# Reviewing a minibinder against a bacterial deaminase-reductase domain protein

The site on this target, a bifunctional deaminase-reductase C-terminal domain-containing protein from Actinomycetes, posed a problem of mixed chemistry. Leucine, valine and proline side chains lay among acidic residues, tyrosines and exposed loop backbone. A binder had to cover nonpolar surface while leaving polar groups with water or another hydrogen-bond partner.

Target sequence: MRSLVYYVAVSLDGRIAGPEGQYDFYPVDEEYSRQMNEEWGDGLPTGLHEALGITPPRTKWDTVVMGTTTYRIGSDVGVTDPYAHLRTIVYSRSLDPADFPAVEVVAEDPVEHMRALKQEEGGDIWLCGGGTLAAALAPEVDRLALKIYPVTAGDGVPLFAGGFAPQQWKLVSHRAFDIGVILAQYERA

Starting minibinder, 63 residues: GLTIKEALKKLIKEELFDKNGKLDRGRLKAYMQLAGVYIPAFEFEELTDNPTLEEVYKFIDEN

Backbone model:
């Protein structure tokens, strides 16, 4: 059965983006990036792969899912298939699928659709974001892969943007990088 | 392989300048965000509206 993996950068205080979608508070680090590219290159835009020396055999996942707000980061400026090496599913009731032929726009309930998707043959599924979709899909998330950056945002988009709903997670692995990033992987307890 | 900054420079050179020599600032910002590259918004706005390739490279190197 395919696993839904929430792989995302997060601040020490649990924010994945600023309140207006800002991402400019995560530190740039070439050594950290080099190490991550070898293992996690499937989570990088396809257009960077050749230059980075990434040959993505889809070792982490073969599919990415995201909400409307996350997709608009690229689509609003003509980057409509940033993860062309993956099957891309956008959960949206507002986007017209005819306008975005490079991806699959799904207007049905994300939870019901995700349950069916997990029963298909294939690799794992990357939940790219954002916090609203993550909250809606929280019961379906099988693993967390959190890039915990040594920064606090104070305000912003929470990792899960739903109401109070505690969930238990079991630490599977962790790795610290010299810049103070911790890559922590959890599975559902 | 190249570093993330070097890969962005290559993408910029190859794909993000239009036929008139103008940088596609929107696509640059999107790719930086999708790649998780920190460039403070105030510094990005200091990049002129019509920068040269060299000016963009310097901007990336300094941030």
């Amino acid at each position: 059965m395919r696993s839904l993996v929430y792989y995302v950068a997060v601040s020490l205080d649990g924010r994945i983006a600023g309140p207006e979608g800002q991402y400019d508070f995560y530190p740039v680090d070439e050594e950290y990036s080099r190490q991550m590219n070898e293992e996690w290159g499937d989570g990088l835009p396809t257009g960077l792969h050749e230059a980075l020396g990434i040959t993505p055999p889809r070792t982490k996942w073969d599919t990415v899912v995201m909400g409307t707000t996350t997709y608009r980061i690229g689509s609003d400026v003509g980057v409509t298939d940033p993860y062309a090496h993956l099957r891309t599913i956008v959960y949206s009731r507002s986007l017209d699928p005819a306008d975005f032929p490079a991806v699959e726009v799904v207007a049905e309930d994300p939870v019901e659709h995700m349950r069916a998707l997990k029963q298909e043959e294939g690799g794992d599924i990357w939940l790219c974001g954002g916090g609203t979709l993550a909250a809606a899909l929280a019961p379906e998330v099988d693993r967390l892969a959190l890039k915990i950056y040594p920064v606090t945002a104070g305000d912003g988009v929470p990792l899960f943007a739903g109401g109070f709903a505690p969930q238990q997670w079991k630490l599977v692995s962790h790795r610290a990088f010299d810049i103070g990033v911790i890559l922590a992987q959890y599975e559902r307890a | 392989g190249l570093t993330i900054k070097e890969a962005l420079k290559k993408l910029i050179k190859e794909e993000l300048f239009d036929k008139n020599g103008k940088l596609d600032r929107g696509r640059l910002k999107a790719y930086m965000q999708l790649a998780g590259v920190y460039i403070p918004a105030f510094e990005f706005e200091e990049l002129t509206d019509n920068p040269t390739l060299e000016e963009v490279y310097k901007f990336i190197d300094e941030n």

All structures and binding changes described here were computational predictions, and none was confirmed by measurement. Each mutant was made from the baseline, the best design at that point, and compared with it. Residues belong to the binder unless labelled as the target's.

## Helices 1 and 2 against the nonpolar surface

With phenylalanine in place of Leu11, predicted affinity was much higher, and this mutant became the baseline. The leucine, in helix 1, had rested against target Leu48; the ring reached target Gly47 as well. Glycine leaves its backbone accessible, which may suit a flat aromatic face. The binder also shifted, losing a backbone hydrogen bond from Leu2 to target Ala51 while bringing Ala7 and Leu8 against target Glu50 and Ala51, respectively.

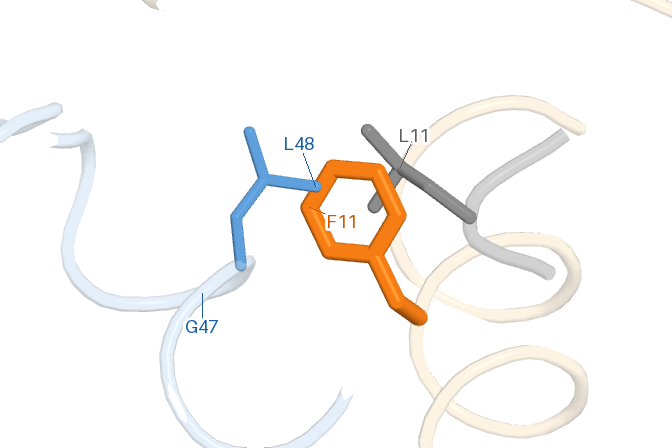
Phenylalanine (orange) in place of Leu11 (gray), with target Gly47 and Leu48 in blue. The close-ups each come from a single predicted structure, whose polar contacts are dashed; some don't hold up in repeat predictions, and the text doesn't count them.

A mutant with valine in place of Phe11, tyrosine in place of both Met32 and Leu34, and leucine in place of Ala35 was expected to be a much weaker binder. Val11 kept the ring's partners, Tyr34 gave up target Ile73 but hydrogen-bonded to the backbone of target Gly74, and Leu35 met target Leu48. Tyr32 found no lasting partner, and the binder moved. The new contacts evidently did not compensate, although no single mutation could be blamed.

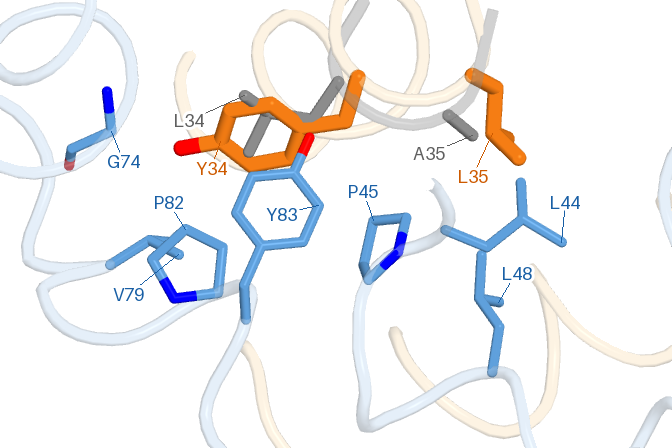
Tyrosine in place of Leu34 and leucine in place of Ala35, near target Pro45, Leu48, Gly74 and Pro82.

Methionine in place of Phe11, with tryptophan in place of Gly26, Leu34 and Phe42, had a strongly negative predicted effect. The binder could no longer be placed reliably. Leu34 had fitted against target Ile73 and Pro82, where an indole may have been too bulky, but losing the ring at position 11 could also have mattered.

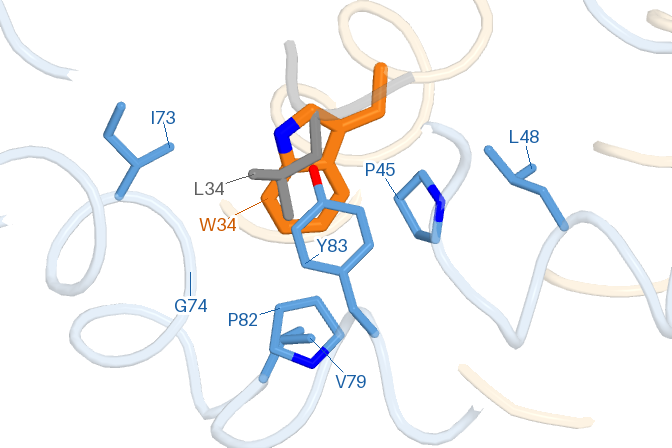
Tryptophan in place of Leu34, among target Pro45, Ile73, Val79 and Pro82.

Predicted affinity was far lower with aspartate in place of Phe11, lysine in place of Arg27, and methionine in place of Ala30 and Val37. No dependable binding arrangement emerged. A carboxylate would plausibly be costly to bury against target Leu48, and lysine might not reproduce the hydrogen bonds from Arg27 to the backbone of target Val77 and Gly78.

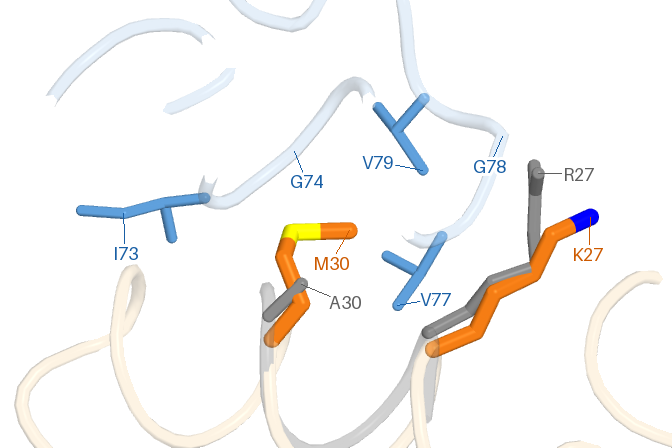
Lysine in place of Arg27 and methionine in place of Ala30, beside target Ile73, Val77, Gly78 and Val79.

Methionine in place of Leu34, alone, left predicted affinity about the same, and the baseline stayed. The side chain kept target Pro82 and exchanged target Ile73 for Pro45, while Ala30 picked up the isoleucine contact. One flexible nonpolar chain apparently could stand in for leucine in this background.

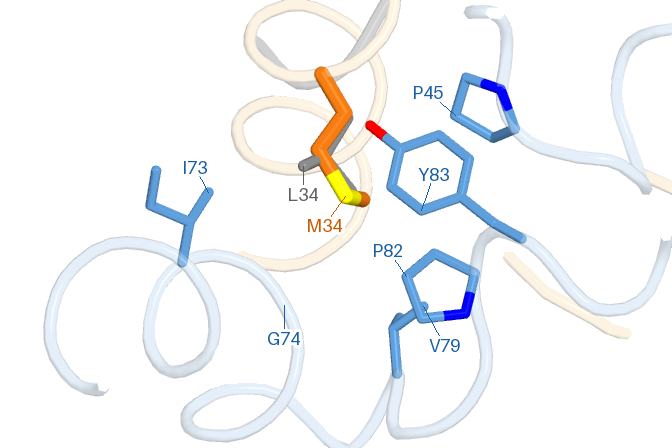
Methionine in place of Leu34, with target Pro45, Ile73 and Pro82.

## Helix 2 and its flanking contacts

The predicted effect was positive for glutamine in place of Ile4, aspartate in place of Gly26, glutamate in place of Met32 and isoleucine in place of Val37, and all four were carried forward. Gln4 hydrogen-bonded to the backbone of target Ala51, which an isoleucine side chain cannot do. Glu32 hydrogen-bonded to target Tyr23, which methionine had only grazed. In the loop after helix 2, Ile37 reached beyond target Ser33 to target Tyr32 and Met36, while Asp26 remained peripheral. Better polar pairing and wider nonpolar contact were both plausible contributors, but their shares could not be separated.

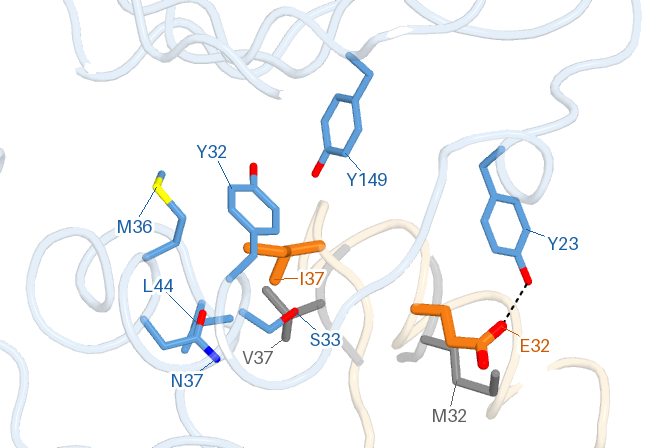
Isoleucine in place of Val37 and glutamate in place of Met32, with target Tyr23, Tyr32, Ser33 and Met36.

Tyrosine in place of both Phe11 and Arg27, lysine in place of Gln33 and glycine in place of Ala35 gave a much lower predicted affinity. The binder's position became uncertain. Possible causes included a hydroxyl buried near target Leu48, loss of the arginine's hydrogen bond to target Val77, and a helix loosened by glycine.

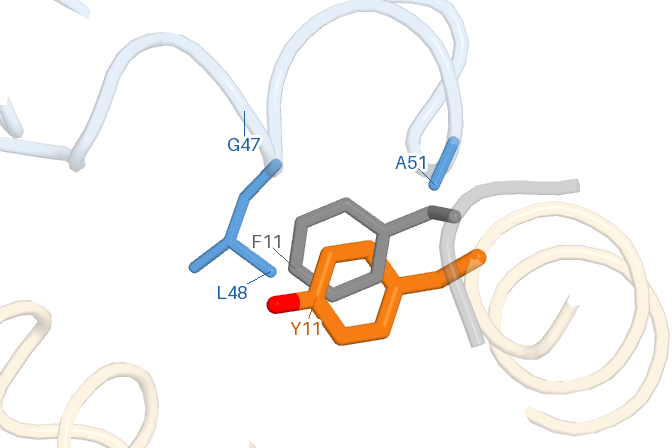
Tyrosine in place of Phe11, beside target Gly47, Leu48 and Ala51.

Methionine in place of Leu34, tried on the newer baseline, was expected to give a weaker binder. Here leucine had contacted target Ile73, Pro82 and Tyr83, with a backbone hydrogen bond to the last. Methionine kept only the proline and added target Gly74, and Glu32 lost its hydrogen bond to target Tyr23. Since the same mutation had been neutral earlier, its cost seemed to depend on the surrounding interface.

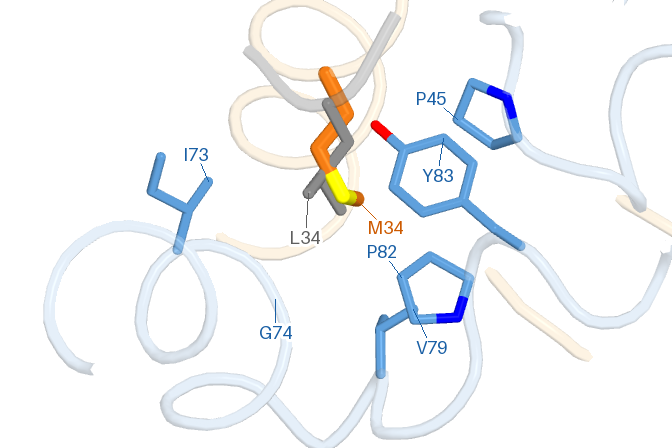
Methionine in place of Leu34, near target Ile73, Gly74, Pro82 and Tyr83.

Combining lysine in place of Asp26, methionine in place of Leu34, valine in place of Ile39 and leucine in place of Pro40 had a negative predicted effect. Lys26 stayed at the margin, and Met34 again lacked contact with target Ile73. Positions 39 and 40 withdrew from target Leu52 and Glu30, respectively. The fit appeared to have loosened in several places.

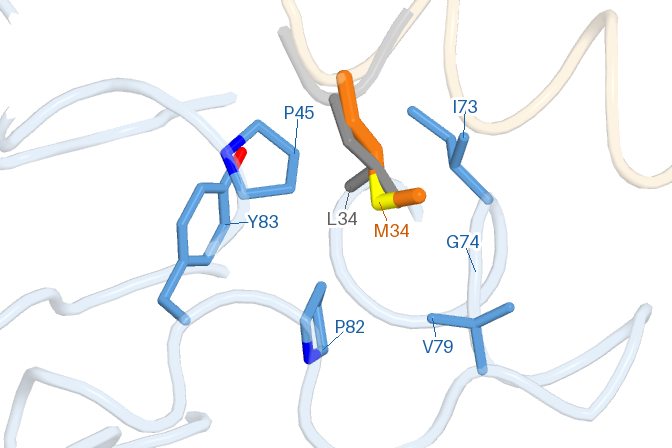
Methionine in place of Leu34, shown with target Pro45, Gly74, Pro82 and Tyr83.

## The outer surface and the contacts around target Tyr23

Aspartate in place of Glu62 made no appreciable difference to predicted affinity and was not retained. Neither side chain, in helix 4, engaged the target consistently, and the charge was conserved.

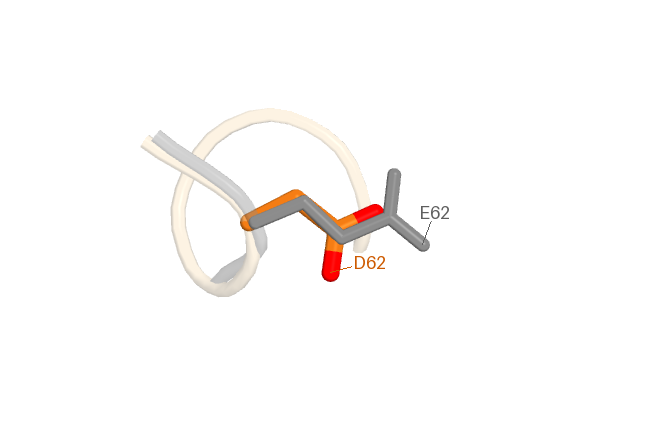
Aspartate in place of Glu62, with no target residue near enough to draw.

A mutant carrying lysine in place of Leu8, tyrosine in place of Asp26, leucine in place of Glu32 and serine in place of Gln33 was expected to bind far more weakly. Its complex could not be modelled with confidence. Glu32 and Gln33 had both lain against target Tyr23, and Leu8 against target Ala51, so the mutations may have disturbed both helices' footing at once.

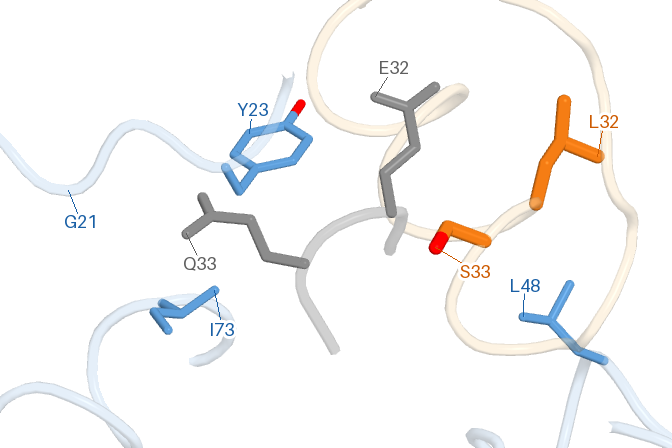
Serine in place of Gln33 and leucine in place of Glu32, overlaid on the baseline's pose near target Tyr23 and Ile73.

For valine in place of Gln4, threonine in place of Ile12 and Ile37, and methionine in place of Glu32, the predicted effect was strongly negative. There was no trustworthy bound structure to inspect. Valine could not supply the glutamine's hydrogen bond, and threonine offered less nonpolar surface at position 37. Ile12 had made no regular target contact, so any effect there might have come through the binder's fold.

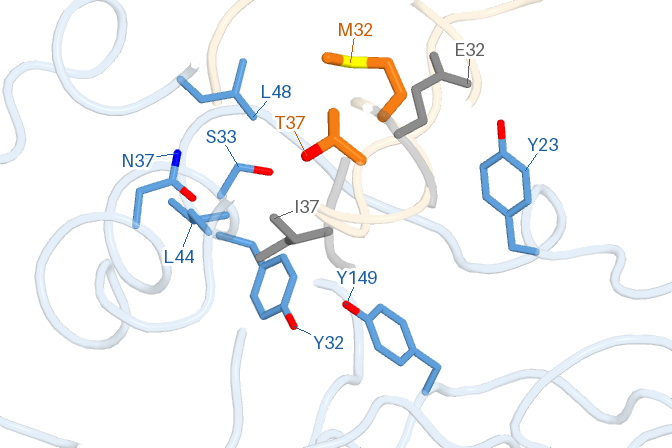
Threonine in place of Ile37 and methionine in place of Glu32, with target Tyr23, Tyr32 and Ser33.

Glutamine in place of Tyr31, aspartate in place of Glu32, leucine in place of Ile39 and isoleucine in place of Phe42 sharply lowered predicted affinity. Gln31 kept target Val79 but lost target Pro45, and the shorter Asp32 made no hydrogen bond to target Tyr23. Leu39 only brushed target Leu52, and Ile42 lost target Leu48. Removing the aromatic rings may have uncovered nonpolar surface, though neither change was tested alone.

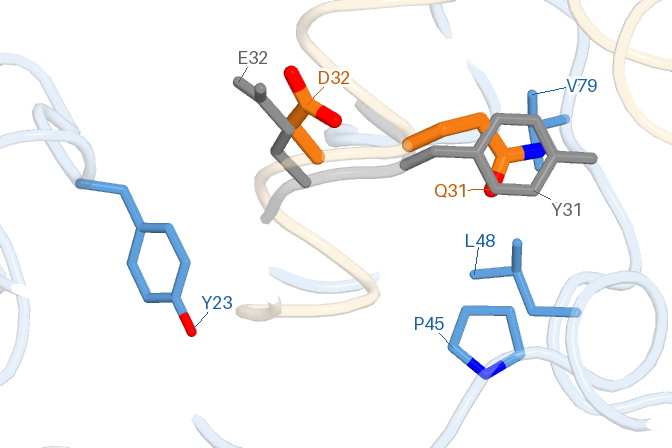
Glutamine in place of Tyr31 and aspartate in place of Glu32, with target Tyr23, Pro45, Leu48 and Val79.

## Helix 3 and the loop before it

With methionine in place of Glu45, the mutant was expected to be a stronger binder and became the baseline. Neither residue, in helix 3, held a steady contact with the target, so direct contacts did not explain the gain. Elsewhere, backbone hydrogen bonds appeared between Leu2 and target Glu50 and between Lys29 and target Tyr23, while some packing was lost, suggesting an indirect adjustment.

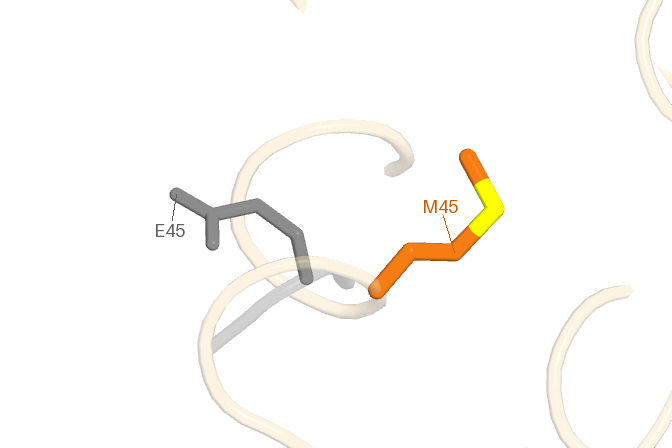
Methionine in place of Glu45, too far from the target for any of its residues to be drawn.

Restoring valine in place of Ile37 was predicted to be roughly neutral, and isoleucine stayed. Valine kept target Ser33 and Leu44, while Ile39 took over the contact with target Leu52. The extra carbon therefore seemed dispensable in this background.

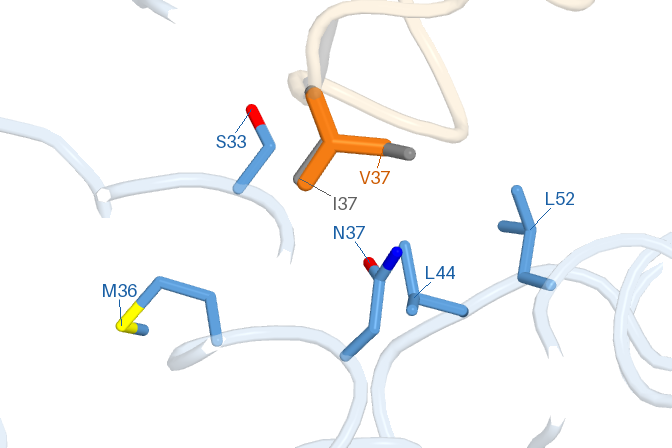
Valine in place of Ile37, with target Ser33, Leu44 and Leu52.

Proline in place of Tyr38 lowered predicted affinity. It stayed against target Val28 and Asp29 but lost target Glu30, and the backbone hydrogen bond to target Ser33 gave way to simple packing. Proline lacks an amide hydrogen and restricts the backbone, either of which could account for this, as could the missing aromatic ring. A renewed hydrogen bond from Glu32 to target Tyr23 did not make up the loss.

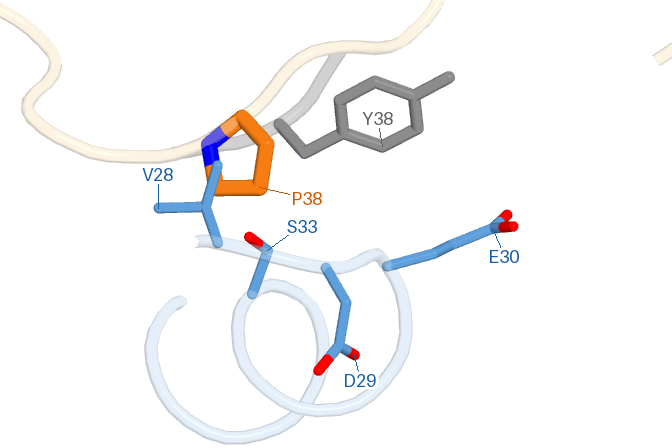
Proline in place of Tyr38, beside target Val28, Asp29, Glu30 and Ser33.

## The interface as a whole

The best design carried Gln4, Phe11, Asp26, Glu32, Ile37 and Met45, and its predicted affinity was much higher than that of the starting binder.

Final sequence: GLTQKEALKKFIKEELFDKNGKLDRDRLKAYEQLAGIYIPAFEFMELTDNPTLEEVYKFIDEN

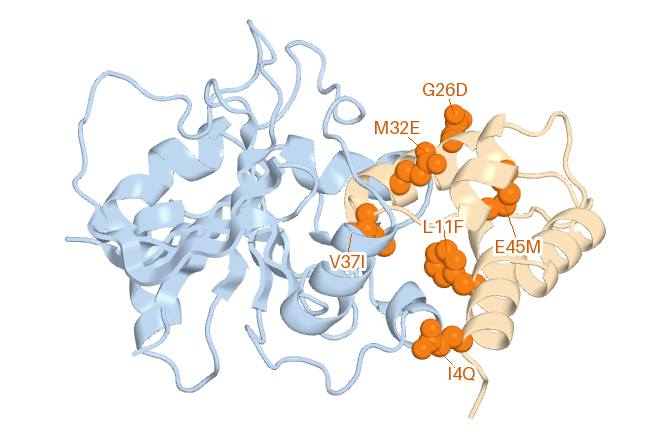
The final complex, with the target pale blue, the binder pale orange and the mutated side chains as orange spheres.

The predictions favored a nonpolar center: Phe11 over target Gly47 and Leu48, Tyr31 against target Pro45 and Val79, and Leu34 against target Ile73 and Pro82. Phenylalanine at 11 had the clearest support, and methionine at 34 was neutral at best. The loop accepted valine or isoleucine at 37 and preferred tyrosine to proline at 38. Away from the interface, methionine was favored over glutamate at 45.

Around that center, the favored designs placed hydrogen-bond donors, Gln4 and Arg27, against exposed target backbone, and Gln33 beside target Tyr23. None of these was tested alone, nor was Glu32, whose hydrogen bond came and went. The predictions argued against proline at 38 and, more tentatively because the mutations came in groups, against small or polar residues at 11, bulky aromatics at 34, and removing the rings at 31 and 42.